A proline flanked by valine and threonine marks a surface loop of the target, a bacterial cyclophilin-like domain-containing protein. A 67-residue minibinder is modelled with two helices lying against this loop and the nearby strands and loops. All structures and changes in binding described here come from prediction, not measurement.

Target sequence: MKLRLEVGNSRITASVIDSGTARDFLSLLPLQLRMGDLHRREKCAHLPRPLSESGTLTKNYEVGDLAYRLPEGDIAVFYRHDGQTVPTGLITIAKANSHLKALSAEGPVDVTIDLAK

Starting binder, the first parent sequence: MTEELYEEIYNYLKDLYKFKKEEGNIKNKKDFDRDFKRLAKMGLKFFPGLVSEEDMEKVKKELEKLN

Backbone model:
């Protein structure tokens, strides 16, 4: 199963990692989010509601990860690795491997997230 | 808790809470306290034997000064 993230004229495709958290995230789609920049490594936004935390918990991420950030109910997309962890915890929802430069702009970006057809 | 680990945790949380304040997602102290309890447990889980509840309470007090 795949997601698409639409950022301006760019389309990022991500492969879903199945979990209760991921299925709960999919139930929110489609989403239109204004994603702000955090630490020059991730774009993030608050979700309309918290998700199930039944996925695998980690402090680590890879470039291209779409992840639920604990405990405050945020979604994050990582476009750069700065060598640090996420000490609040993440549950990885999906992984993308291309077109991440669309997310590297300074400041907030508007992202539409939906199932890929 | 080592000074290096304290700085990693504190600076991450400082920037996160600044971001969330700018987005309007932190509304009152009661919500901060509730969320911080969960966050503190993650610090203990991810850094076992390196971070204590007392360490996380120190982090909490420093973050409260930013409000």
């Amino acid at each position: 199963m795949k997601l698409r993230l639409e950022v301006g004229n760019s389309r990022i495709t991500a492969s879903v990692i199945d979990s209760g958290t991921a299925r709960d995230f999919l139930s929110l789609l489609p989403l239109q989010l204004r994603m702000g920049d955090l630490h020059r490594r991730e774009k993030c936004a608050h979700l309309p509601r918290p998700l199930s935390e039944s996925g695998t918990l980690t402090k680590n991420y890879e470039v291209g990860d779409l992840a639920y950030r604990l405990p405050e109910g945020d979604i994050a997309v990582f476009y750069r690795h700065d060598g640090q962890t996420v000490p609040t915890g993440l549950i990885t929802i999906a992984k993308a491997n291309s077109h991440l430069k669309a997310l590297s702009a300074e400041g907030p970006v508007d992202v539409t997230i939906d199932l890929a057809k | 808790m080592t000074e290096e680990l304290y700085e990693e945790i504190y600076n991450y949380l400082k920037d996160l809470y600044k971001f969330k304040k700018e987005e309007g997602n932190i509304k009152n102290k009661k919500d901060f306290d509730r969320d911080f309890k969960r966050l503190a447990k993650m610090g203990l889980k991810f850094f076992p034997g390196l971070v204590s509840e007392e360490d996380m309470e120190k982090v909490k007090k420093e973050l409260e000064k930013l409000n």

Problem: What does Y12T do in the binder's first helix?

Solution: Predicted affinity falls. Tyr12 rests against the target's His39, Arg41, Val86, Pro87 and Thr88, and threonine is probably too short to span them. The variant cannot be placed reliably, and the parent sequence stays.

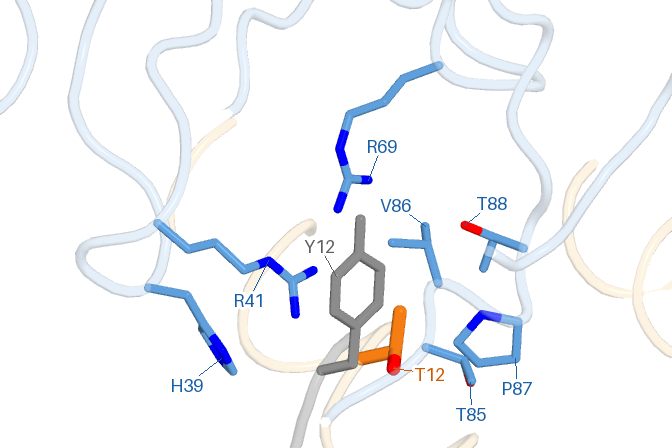
Y12T, with the old side chain gray, the new one orange and target residues, including His39, Pro87 and Thr88, blue. Each close-up shows one of several predicted models, with close polar atoms joined by dashes; the text counts only contacts that most of the models share.

Problem: How does D35E fare in the second helix?

Solution: It is a poorer predicted binder and is dropped. Asp35 already lies near the like charge of target Glu72. A longer acid might sharpen the repulsion, though its position is uncertain.

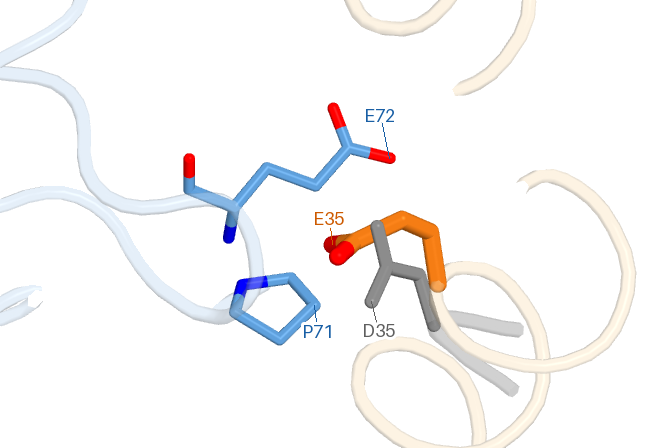
D35E, laid onto the earlier design's pose, beside target Pro71 and Glu72.

Problem: What follows from F19D+K20M in the first helix?

Solution: The pair is expected to reduce affinity and is not kept. Phe19 covers target Gly36 and Cys44, while Lys20 forms salt bridges with target Glu72 and Asp74. Either loss could matter, and the variant has no dependable placement.

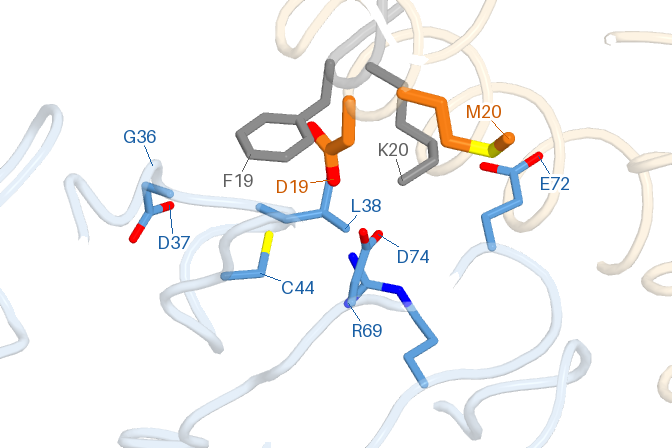
F19D+K20M, laid onto the earlier design's pose, with target Gly36, Cys44, Glu72 and Asp74.

Problem: What about N25R, in the loop between the helices?

Solution: Predicted affinity rises, and Arg25 joins the parent sequence. Like asparagine, it lies against target His46, but its long, positive side chain also pairs with target Asp74, a plausible source of the gain. Meanwhile, binder Lys20 loses its own bridge to Asp74.

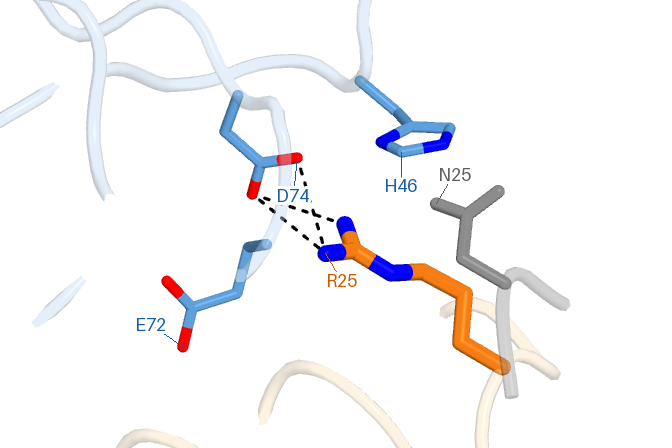
N25R with target His46, Glu72 and Asp74.

Problem: How does the first helix respond to Y12I+F19H?

Solution: The modelled interface deteriorates sharply, and the pair is discarded. Tyr12 hydrogen-bonds to target His39 and Thr88, and Phe19 contacts target Gly36, Leu38 and Cys44. Isoleucine lacks the ring and hydroxyl, and histidine is more polar than phenylalanine, but neither can be located reliably or blamed alone.

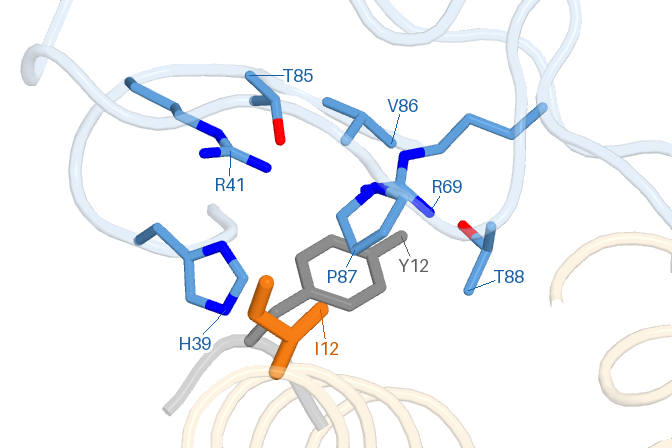
Y12I with target His39, Val86, Pro87 and Thr88.

Problem: What is the effect of E8A, early in the first helix?

Solution: It comes out behind in the prediction, so Glu8 stays. The glutamate hydrogen-bonds to both the backbone and side chain of target Thr85. Alanine makes no lasting contact, which may explain the cost in this parent sequence.

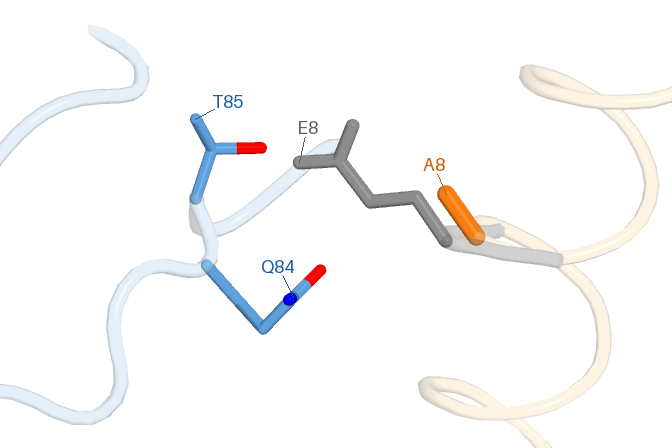
E8A with target Gln84 and Thr85.

Problem: And I9V, one position along?

Solution: Predicted affinity is essentially unchanged, and Ile9 remains. Isoleucine has no steady partner here, whereas valine meets target Pro87. Binder Met42 and Phe46 lose some packing, perhaps offsetting that contact.

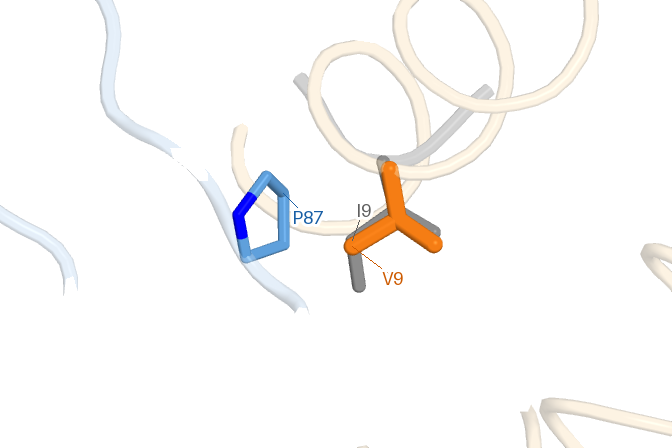
I9V with target Pro87.

Problem: What happens with K20F in the first helix?

Solution: The variant is a poorer predicted binder and is set aside. Lys20 lies along target Glu72 and pairs with its charge. The new ring's position is unresolved, but phenylalanine, like methionine earlier, cannot form that salt bridge.

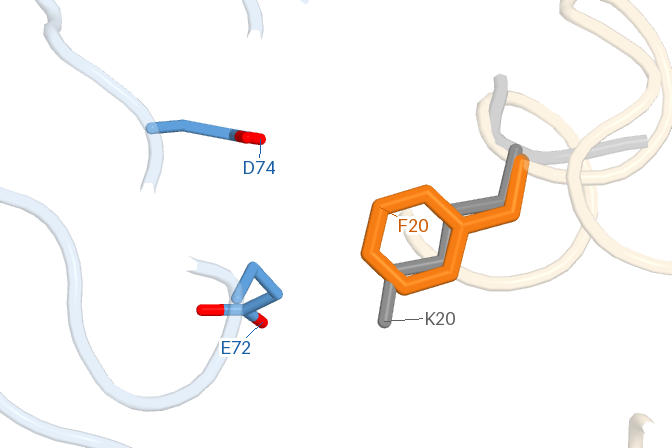
K20F with target Glu72 and Asp74.

Problem: How does L16I, in the same helix, compare?

Solution: Predicted affinity falls, and Leu16 is retained. It only grazes target Leu38, His39, Arg69 and Glu72, and the variant has no trustworthy placement, so the contacts do not explain the result.

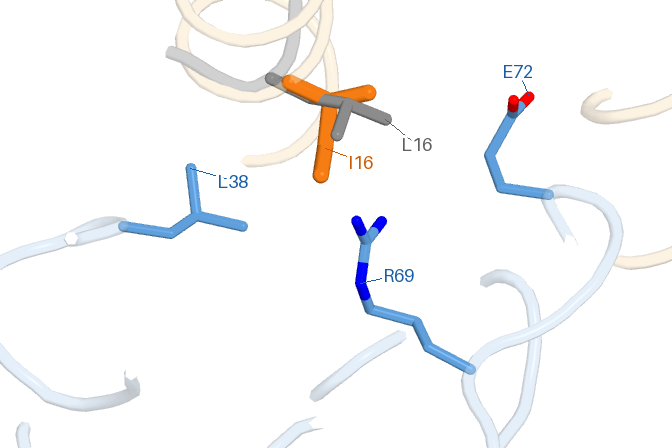
L16I with target Leu38, Arg69 and Glu72.

Problem: What does D35W+F46L do in the second helix?

Solution: The modelled interface improves, and both replacements are carried forward. Asp35 has no steady contact by now, while tryptophan settles against target Glu72 without bringing a like charge. Leu46 keeps phenylalanine's packing with target Leu57 and Thr88, gives up Thr58 and Gly89, and adds Pro87 and a backbone hydrogen bond to Lys59. Binder Arg25 loses its salt bridge. The trial cannot apportion credit between the replacements.

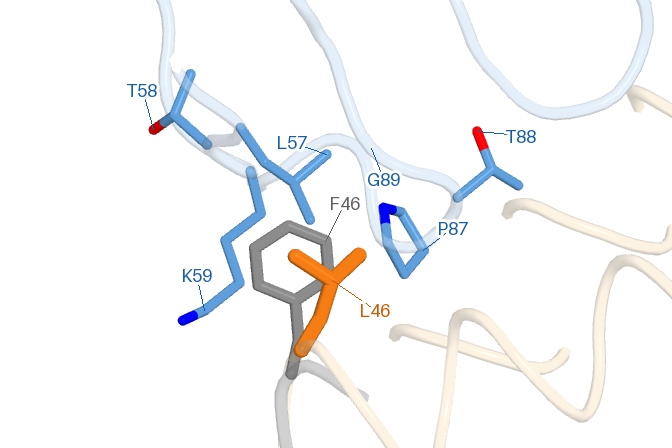
F46L with target Leu57, Lys59, Pro87 and Thr88.

Problem: What comes of F19Q in the first helix?

Solution: Predicted affinity rises greatly, making this the parent sequence. Phenylalanine's packing against target Gly36, Leu38 and Cys44 gives way to a hydrogen bond from glutamine to target Arg69. A neutral amide may suit that charged neighbour. Shifts elsewhere could also contribute, as binder Ile9 reaches target Pro87 and binder Arg38 pairs with target Glu53.

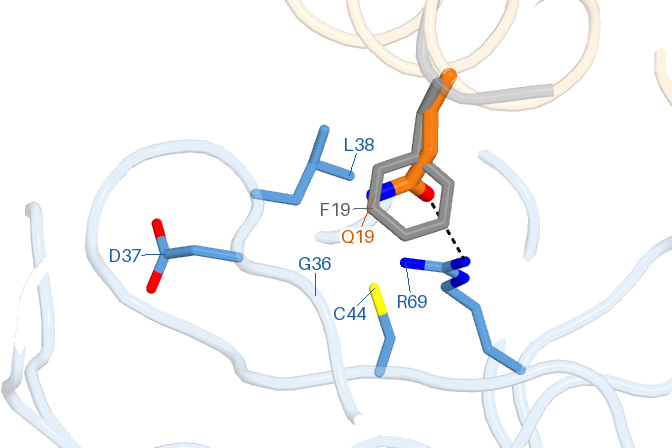
F19Q with target Gly36, Leu38, Cys44 and Arg69.

Problem: How does Q19F+G43I, with a replacement in each helix, fare?

Solution: It comes out ahead in the prediction and becomes the parent sequence. Phe19 exchanges the bond to target Arg69 for packing on Gly36, Asp37, Leu38 and Cys44. Binder Gly43 scarcely reaches target Pro87, whereas isoleucine lies against both Pro87 and Thr88. Since glutamine outperformed phenylalanine in the previous trial, Ile43 plausibly supplies the gain by filling a gap or steadying the helix, though it is not tested alone.

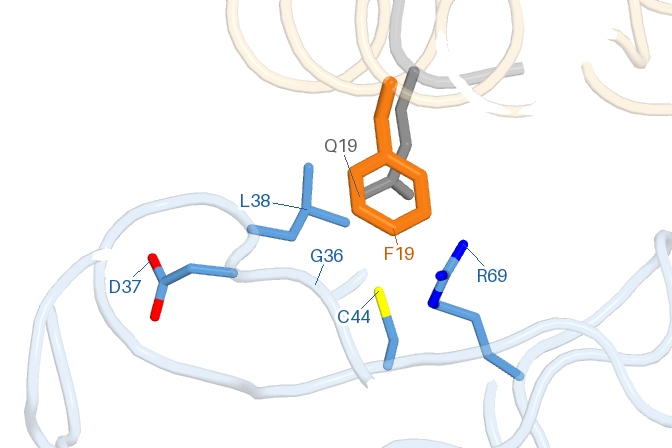
Q19F with target Gly36, Asp37, Leu38, Cys44 and Arg69.

Problem: What is the result of L39F in the second helix?

Solution: It is a far poorer predicted binder, so Leu39 stays. Both side chains touch target Pro71, Glu72 and Thr88, so their partners alone do not explain the drop. The larger ring may disturb its neighbours: binder Trp35 loses a hydrogen bond to target Glu72, and binder Lys20 stops packing there.

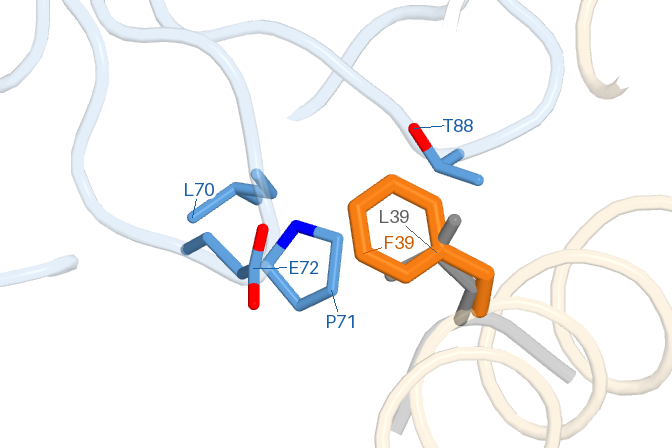
L39F with target Leu70, Pro71, Glu72 and Thr88.

Problem: What does E8A do in the present parent sequence?

Solution: The prediction is about level, and Glu8 is kept. Alanine forfeits the hydrogen bonds to target Thr85 and only brushes Gln84. The same replacement was costly earlier, so the remodelled interface may depend less on those bonds.

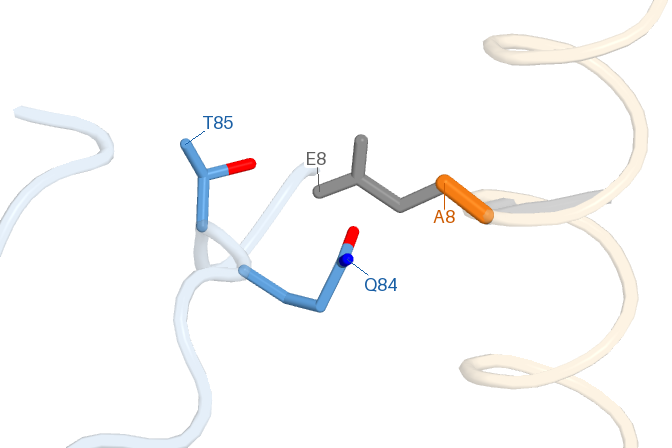
E8A beside target Gln84 and Thr85.

Problem: What about Y17W+R38K, in the first and second helices respectively?

Solution: Predicted affinity hardly moves, and neither replacement is adopted. Neither ring at binder position 17 engages the target steadily. Lys38 preserves arginine's packing against target Pro71 but loses the hydrogen bond to its backbone, suggesting that this bond is dispensable here.

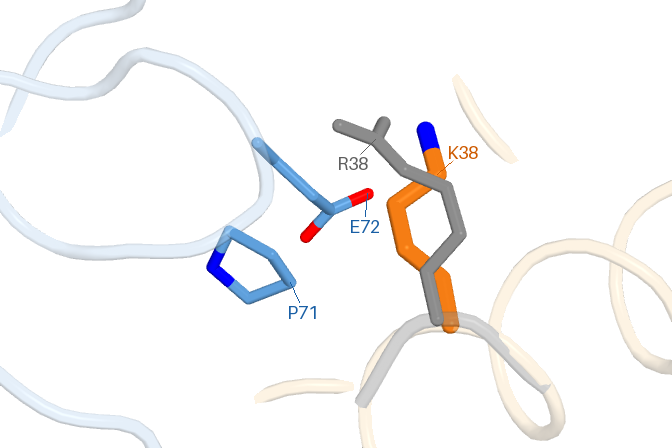
R38K with target Pro71 and Glu72.

Problem: How does F47D fare, in the loop after the second helix?

Solution: It is a comparable predicted binder, and the parent sequence stands. Phenylalanine leans on target Lys59 and Pro87, while aspartate forms a salt bridge with Lys59. That attraction may balance the lost packing and the loss of binder Leu46's backbone hydrogen bond.

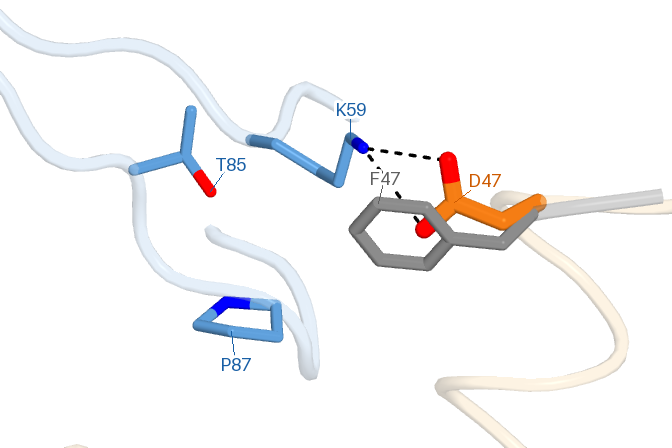
F47D with target Lys59, Thr85 and Pro87.

The best design overall carries N25R+D35W+G43I+F46L and is a far better predicted binder than the start, with a confidently modelled interface.

Final sequence: MTEELYEEIYNYLKDLYKFKKEEGRIKNKKDFDRWFKRLAKMILKLFPGLVSEEDMEKVKKELEKLN

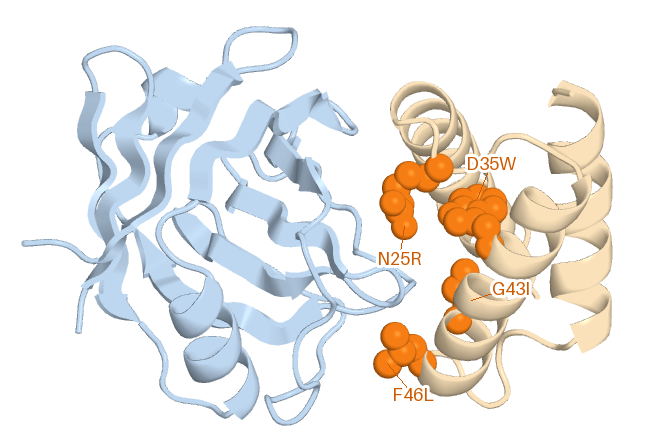
The whole final complex, with the target pale blue, the binder pale orange and side chains that differ from the start as orange spheres.

What does this target want from a binder? The predictions favor close packing around the target's Pro87 and Thr88 and the nearby Leu57 and Pro71. On the binder, that means tyrosine at 12, offering both a ring and a hydroxyl, and aliphatic side chains at 39, 43 and 46, although the last two are supported only by paired replacements. Near the target's acidic Glu72 and Asp74, they favor the binder's positive Lys20 and Arg25, with neutral Trp35 alongside. Binder position 19 can pack through phenylalanine or hydrogen-bond through glutamine, which does much better in the direct comparison. Positions 9, 17, 38 and 47 tolerate the replacements tried, and the value of Glu8 depends on its surroundings.

The predictions argue against giving the binder a smaller residue at 12, isoleucine at 16, an uncharged residue at 20, a longer acid at 35 or phenylalanine at 39.